# Editing a nanobody against a CBS domain-containing protein

The target was a CBS domain-containing protein from Nitrososphaeria, and the starting design was a nanobody of 112 residues. All structures and binding effects described here were computed, not measured in a laboratory.

Target sequence: MKAFDLMSTDLEAARENATITEIGTRLILRSINGLPIIEEDGKVIGILTIIDILRAIKENKDLDTLKAKDLMTSNPKTVNQQTDMIEIIKLMDNEGIEMVPVVDENNDNRLIGVVSRKDILEEKFNERFVTLGMKKTITKSMGE

Starting design: EVQLVESGGGLVQAGGSLRLSCVASGINSNINLMAWYRQPPGNERDWVATIVGEGTYYADSVKGRFTVSRDNAKNTLYLQMNSLEPEDTATYYCWDPLRGIWGQGTLVTVSS

Predicted complex (target, then binder):
């Protein structure tokens, strides 16, 4: 199972000059833990997560004055479409990260998708339901 | 001042087809990441399809029936909708997440 099979494609993304209040609102409304920060051409330059915003609150920063580039992780770890699930899990564990951008390494690291810890767990638990003799429920959604 | 303007909505019989357009004015670069969403009457806005780089992706409910495409020379995003069902009735919006902007929407009504 590879990043292409696991990744979310109903993508959220933002520019480095997007405000933190805009991003925070989108994270809440979409129920997602973060989003990539990209350039106009799609090149991934950062990642911004809920914990980055919470740290800013802890440090008593004025969120109304902050932009994505002020809180994002610059030059984040990324994977490609063919990266195996176990390699993604190792990366997440070793780096302490909740989500990884999937990029086209042959095209200036442009964004293709995002893999979260939840994406991986949902896929693994679907296999468990099949193993336990439960009715198969999601095979057609995964890669037709 | 980028603006997104959808068009191509209307009334169509079940089983019919429509093609929606979203013209992105004020953009000087190629369309790299854009999406279609829809809002059925009285419901929340739901994701329909995404174009990102060379890839196209679809919600399960429209997969095989809808096709998203772009014409970068015209700064236009398209949604070809085939085999329409009454459940496809909604206002369709294009979304530019990079700029955080929505179009005004175009209404699609599919009668049974």

Numbering runs sequentially along each chain and follows no antibody scheme. The binder's CDR1 loop rested Asn32 on target Asp41 and Leu33 on target Leu11. In CDR2, Thr50 hydrogen-bonded to the backbone of target Thr9, Val52 lay against target Leu11 and Ile112, and Tyr57 covered target Met7 and Thr9.

In CDR3, Trp95 and Pro97 met target Arg26, Leu98 nestled among target Ala14, Arg15, Ile38 and Glu40, and Arg99 paired with that glutamate. From the framework, Tyr37 reached target Arg30 and Trp47 lay on target Asp10.

Each step edited the working design, meaning the best one found up to that point.

## Step 1: Gly100 to Asp

With the starting design as the baseline, Gly100 to Asp sharply lowered predicted affinity. The glycine had only grazed target Glu22, and the variant could not be placed reliably. Aspartate may have been repelled by that glutamate, or CDR3 may have needed glycine's backbone freedom.

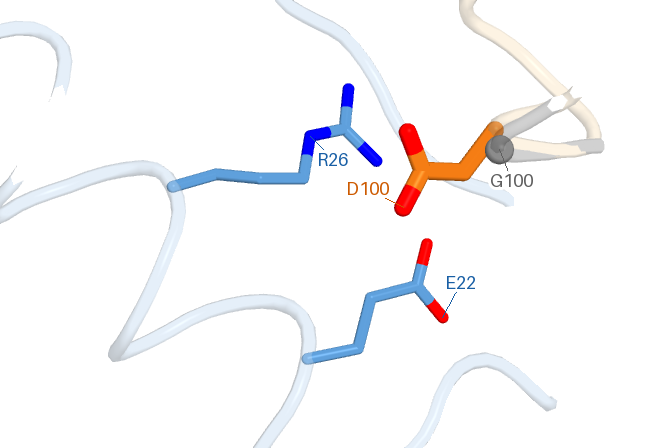
Gly100 to Asp, overlaid on the earlier pose near target Glu22 and Arg26, with the old residue gray, the new one orange and target residues blue. In every panel, a dashed line is a polar contact in that particular model; the text counts only contacts that most of the models share.

## Step 2: Ser29 to His

The binder carrying Ser29 to His was predicted to bind more weakly than the working design. Serine had made only glancing contact with target Glu40, and the variant had no dependable pose. So faint a contact does not explain the loss.

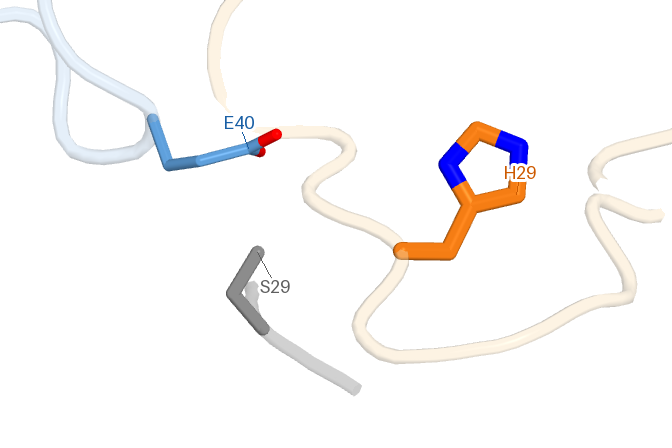
Ser29 to His, overlaid on the earlier pose beside target Glu40.

## Step 3: Leu33 to Val and Val52 to Phe

With Leu33 to Val and Val52 to Phe in place, the modelled binder fell far behind the working design. Both original residues had leaned on target Leu11, and Val52 also on target Ile112. No clear pose remained. Shrinking one side chain while enlarging the other may have spoiled a shared hydrophobic fit, though their effects cannot be separated.

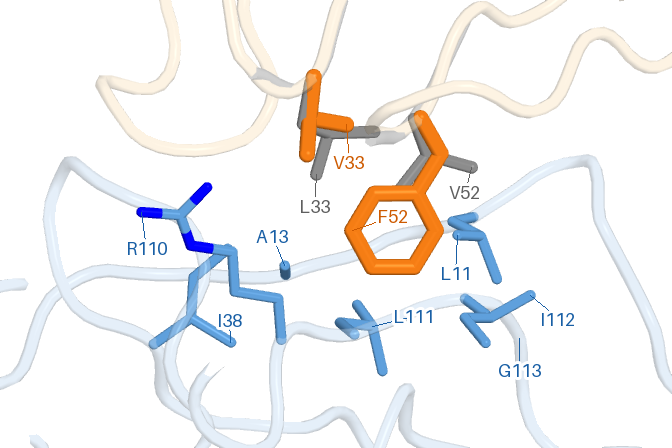
Leu33 to Val and Val52 to Phe, overlaid on the earlier pose around target Leu11, Ile38 and Ile112.

## Step 4: Leu98 to Ile

Changing Leu98 to Ile left a weaker predicted binder. Leucine had fitted against target Ala14, Arg15, Ile38 and Glu40, whereas the variant's placement was uncertain. Isoleucine is similarly hydrophobic but branches closer to the backbone, which suggests that shape mattered here.

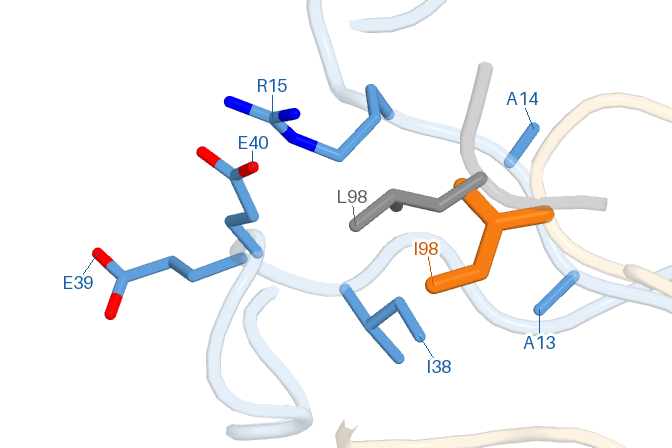
Leu98 to Ile among target Ala14, Arg15, Ile38 and Glu40.

## Step 5: Tyr57 to Ser and Leu98 to Ser

In silico, Tyr57 to Ser with Leu98 to Ser lowered affinity greatly. The tyrosine had covered target Met7 and Thr9, and the leucine the patch around target Arg15 and Ile38. The variant found no convincing pose, perhaps because small, polar serines offered too little surface at either or both sites.

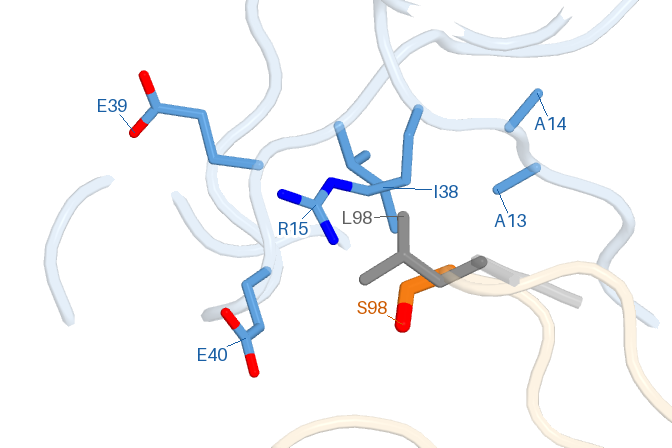
Leu98 to Ser beside target Ala14, Arg15, Ile38 and Glu40.

## Step 6: Pro97 to Leu

Relative to the working design, Pro97 to Leu cut predicted affinity steeply. The proline's backbone had hydrogen-bonded to target Arg26, and with leucine no reliable arrangement emerged. Proline's ring restricts the backbone and may have held CDR3 in position for that bond.

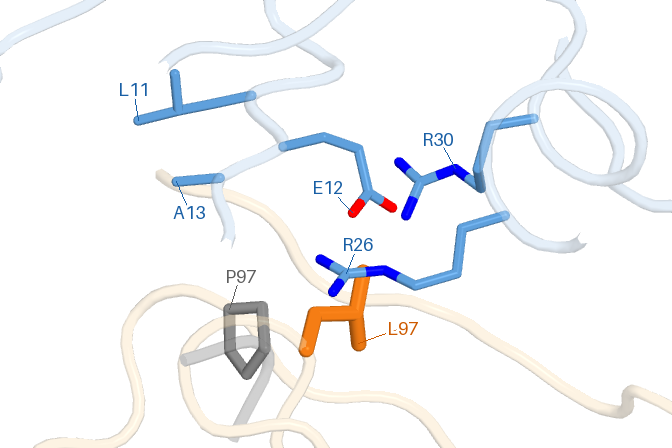
Pro97 to Leu near target Leu11, Glu12 and Arg26.

## Step 7: Arg99 to Asn

The Arg99 to Asn variant was predicted to bind more strongly than the working design, which was still the starting sequence. Arginine had formed a salt bridge with target Glu40 but also sat close to the positive target Arg15. Neutral asparagine merely brushed target Arg26. Relief from repulsion may have outweighed the lost salt bridge.

The pose also shifted, which complicates that reading. Binder Tyr37 moved its hydrogen bond from target Arg30 to the backbone of target Thr9, binder Thr50 lost its bond to that backbone, and binder Trp47 left target Asp10 for Phe4. Asn99 was carried forward.

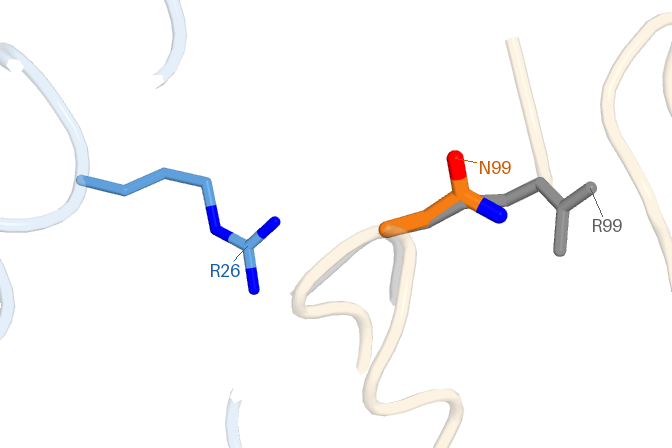
Arg99 to Asn near target Arg26, with the old binder overlaid on the new pose.

## Step 8: Gly100 to Asp

With Gly100 to Asp now placed beside Asn99, the binder was predicted to fall well short of the working design. Glycine had lightly touched target Arg26 and Arg30 in the shifted pose. Those positive neighbours might have suited aspartate, yet the variant had no settled placement. Losing in both settings points more to size or backbone geometry than to charge.

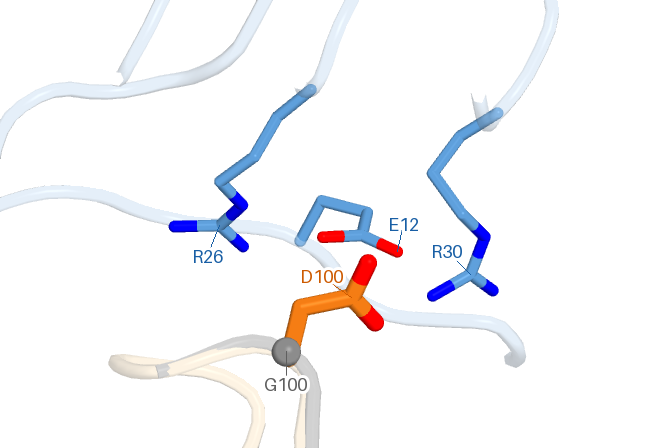
Gly100 to Asp, overlaid on the earlier pose near target Glu12, Arg26 and Arg30.

## Step 9: Tyr57 to His

Changing Tyr57 to His gave a much weaker predicted binder. Tyrosine had by now been hydrogen-bonding to target Asp104 and Asn107 while resting on target Asp104 and Ile112. The variant could not be positioned with confidence. Histidine can also form hydrogen bonds, but probably lacked the reach.

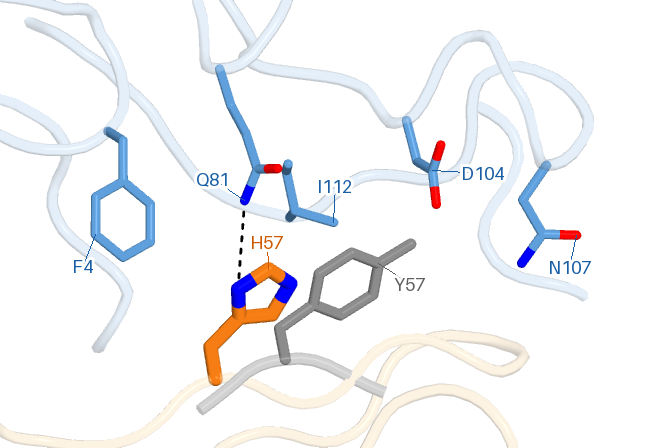
Tyr57 to His among target Asp104, Asn107 and Ile112.

## Step 10: Asn28 to Trp and Gly55 to Ser

By computation, Asn28 to Trp with Gly55 to Ser reduced affinity severely. Asn28 had skimmed target Arg15, and Gly55 target Asn107. These slight contacts do not explain why the variant lacked a clear pose. Tryptophan's bulk or the loss of a flexible glycine could have contributed.

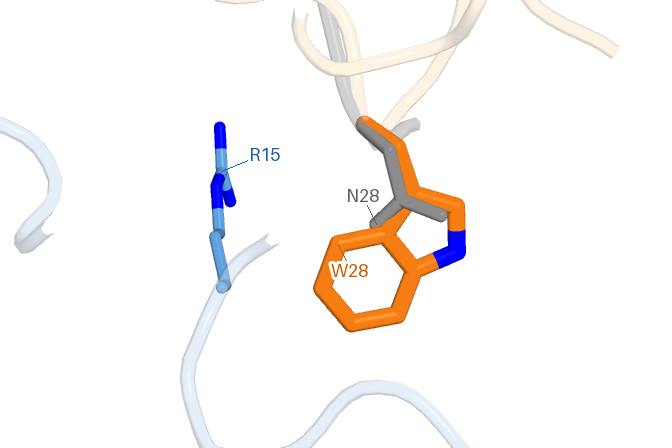
Asn28 to Trp, overlaid on the earlier pose beside target Arg15.

## Step 11: Val52 to Trp and Trp95 to Glu

Against the working design, Val52 to Trp with Trp95 to Glu brought a large drop in predicted affinity. Val52 had touched target Arg110 and bonded through its backbone to target Asn107. Trp95 had lain across target Leu11, Glu12 and Arg30 and hydrogen-bonded to the Leu11 backbone. No trustworthy pose survived. Crowding at position 52 is one possible cause, and replacing a broad ring with a negative charge near target Glu12 is another.

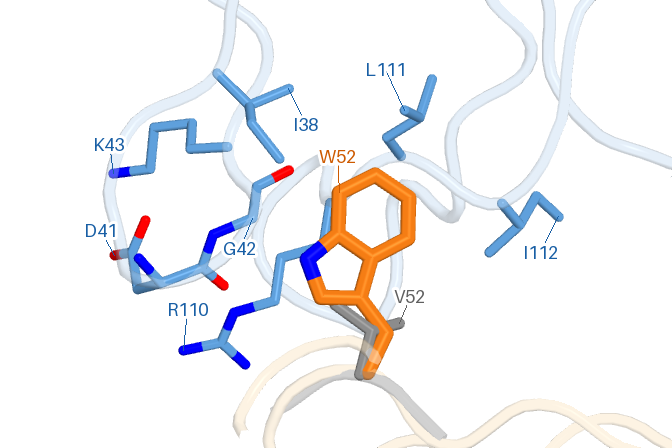
Val52 to Trp, overlaid on the earlier pose near target Arg110, Leu111 and Ile112.

## Step 12: Asn30 to Lys and Tyr57 to Asn

The binder combining Asn30 to Lys and Tyr57 to Asn was predicted to bind far more weakly than the working design. Its pose was unresolved. Asn30 had been at the fringe of target Arg15 and Glu40, where lysine could meet repulsion or attraction. Asparagine at position 57 probably could not replace tyrosine against target Asp104, Asn107 and Ile112, though the pair isolates neither edit.

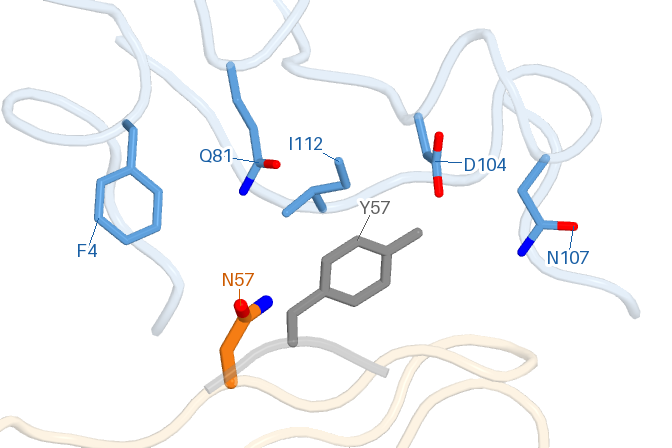
Tyr57 to Asn among target Asp104, Asn107 and Ile112.

## Step 13: Val52 to Tyr

With Val52 to Tyr in place, the modelled binder trailed the working design by a wide margin. Valine's contacts with target Asn107 and Arg110 gave way to an uncertain placement. This single edit agreed with the paired phenylalanine and tryptophan edits, suggesting too little room for an aromatic ring.

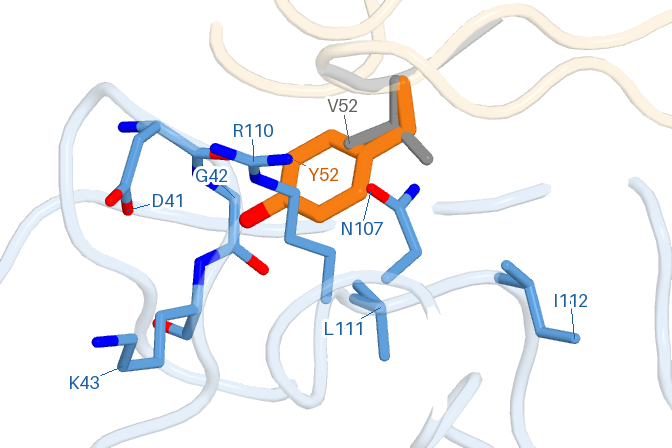
Val52 to Tyr, overlaid on the earlier pose near target Asn107, Arg110 and Ile112.

## Step 14: Pro97 to Asn

Changing Pro97 to Asn left a far weaker predicted binder. Proline had rested on target Leu11, with its backbone hydrogen-bonded to target Arg26 and the backbone of target Ala13. The variant had no reliable pose. Polar, flexible asparagine probably supplied neither the nonpolar contact nor the restraint.

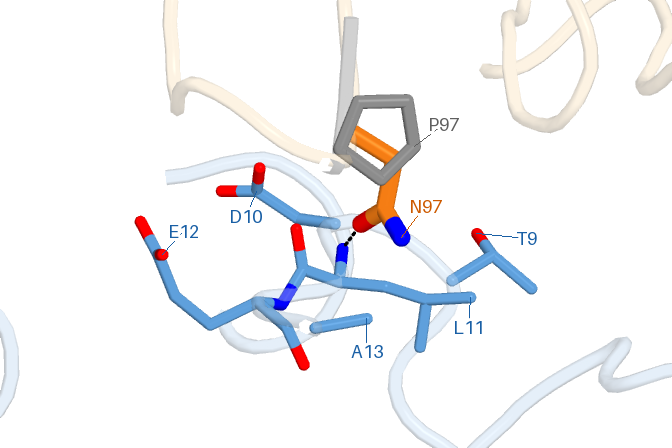
Pro97 to Asn beside target Leu11, Glu12 and Ala13.

## Step 15: Pro97 to Gln

In silico, Pro97 to Gln lowered affinity drastically. No firm pose replaced the one in which proline met target Leu11, Ala13 and Arg26. Since hydrophobic leucine and both amides fared poorly, the ring itself was the likely requirement.

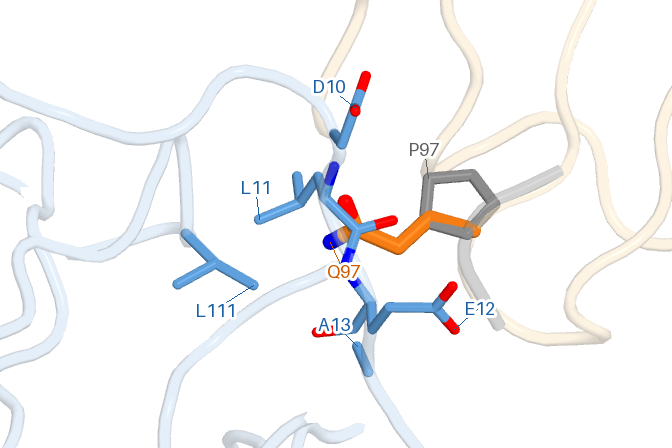
Pro97 to Gln, overlaid on the earlier pose near target Leu11, Glu12 and Ala13.

## Step 16: Ser29 to Gly and Leu98 to Pro

With the working design as the baseline, Ser29 to Gly and Leu98 to Pro together raised predicted affinity. Position 29 had no lasting target contact before or after. Leu98 had lain against target Ala13, Ala14, Arg15 and Ile38, with a backbone hydrogen bond to target Arg26. Pro98 stayed against target Arg15 and Ile38 and formed a backbone-to-backbone hydrogen bond with Arg15.

The pose shifted again. Binder Tyr37 and Trp47 left target Thr9 and Phe4, respectively, for target Asp10, and binder Val52 regained target Leu11. Consecutive prolines may have stiffened CDR3 in a useful shape, although Gly29 could have helped indirectly. Both edits joined Asn99 in the working design.

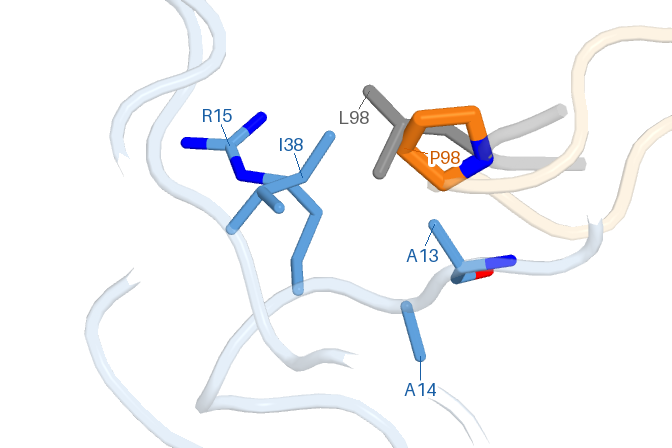
Leu98 to Pro among target Ala13, Ala14, Arg15 and Ile38.

## Step 17: Thr50 to Gln and Pro98 to Leu

The binder with Thr50 to Gln and Pro98 to Leu was predicted to bind much more weakly than the working design. Thr50 had recovered its hydrogen bond to the backbone of target Thr9, and Pro98 had held the backbone of target Arg15. The variant's placement was unclear. The longer glutamine may have overshot its partner, or restoring leucine may have loosened CDR3.

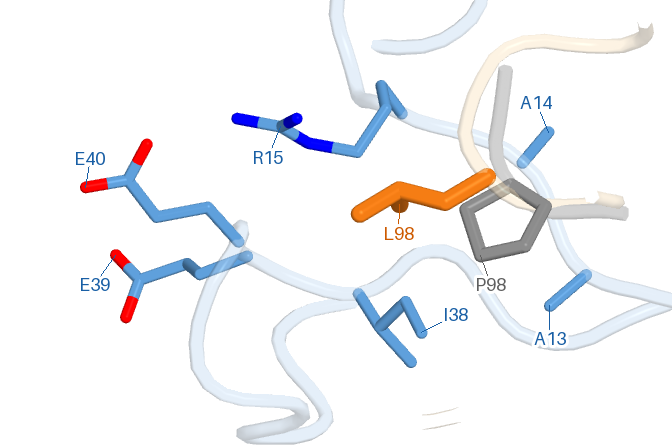
Pro98 to Leu, overlaid on the earlier pose near target Ala14, Arg15 and Ile38.

## Step 18: Asn32 to Tyr

With Asn32 to Tyr in place, the binder was predicted to outbind the working design by a wide margin. Asparagine had rested on target Asp41 and Gly42. Tyrosine kept those contacts, extended to target Arg110 and Leu111, and hydrogen-bonded to the Leu111 backbone. Its long, hydroxyl-tipped ring probably helped by bridging a target loop and a nearby strand. The edit was kept.

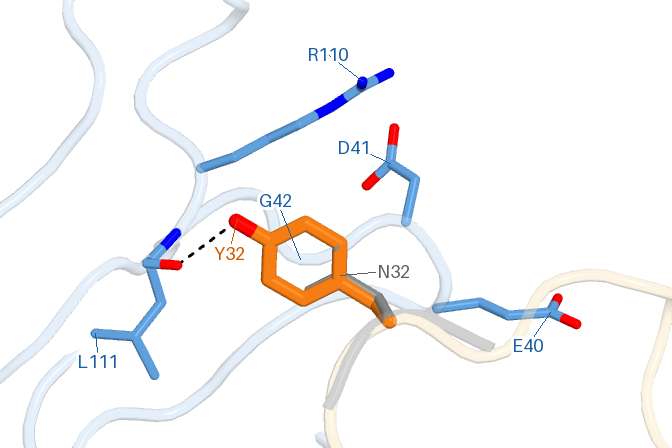
Asn32 to Tyr among target Asp41, Gly42, Arg110 and Leu111.

## The resulting design

The best design overall carried Ser29 to Gly, Asn32 to Tyr, Leu98 to Pro and Arg99 to Asn. Its interface was modelled with confidence, and it was predicted to bind far better than the start.

Final design: EVQLVESGGGLVQAGGSLRLSCVASGINGNIYLMAWYRQPPGNERDWVATIVGEGTYYADSVKGRFTVSRDNAKNTLYLQMNSLEPEDTATYYCWDPPNGIWGQGTLVTVSS

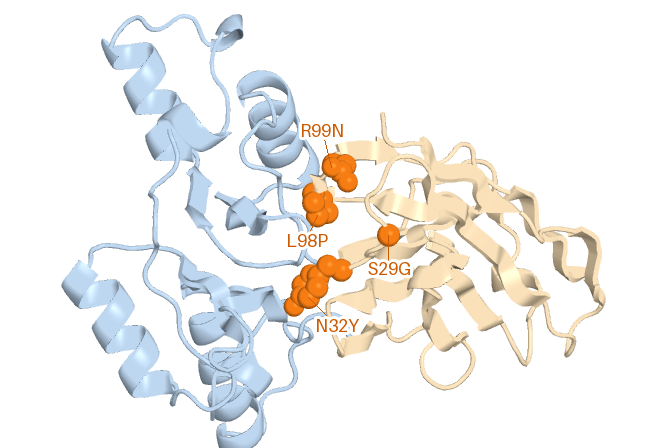
The final complex, with the target pale blue, the binder pale orange and the side chains that differ from the start as orange spheres.

## What this target wants from a binder

The predictions favored a tyrosine at binder position 32, long enough to span from target Asp41 to the backbone of target Leu111. In CDR3 they favored Trp95 and a rigid Pro97 against target Glu12 and Arg26, followed by Pro98 against target Arg15 and Ile38, although Pro98 gained only alongside Gly29. Neutral asparagine was preferred to arginine at position 99, and glycine to aspartate at 100.

The favored interface also kept the aliphatic Leu33 and Val52 on target Leu11, the short, polar Thr50 at the backbone of target Thr9, and the aromatic Tyr57 over target Met7 and Thr9. Framework Tyr37 and Trp47, never edited, met target Arg30 and Asp10.

The predictions argued against aromatic bulk at binder position 52, smaller side chains at 57, histidine at 29, isoleucine at 98 and every replacement tried for Pro97. They also advised caution with residues that scarcely meet the target, such as Gly100, which may still shape the loops that do.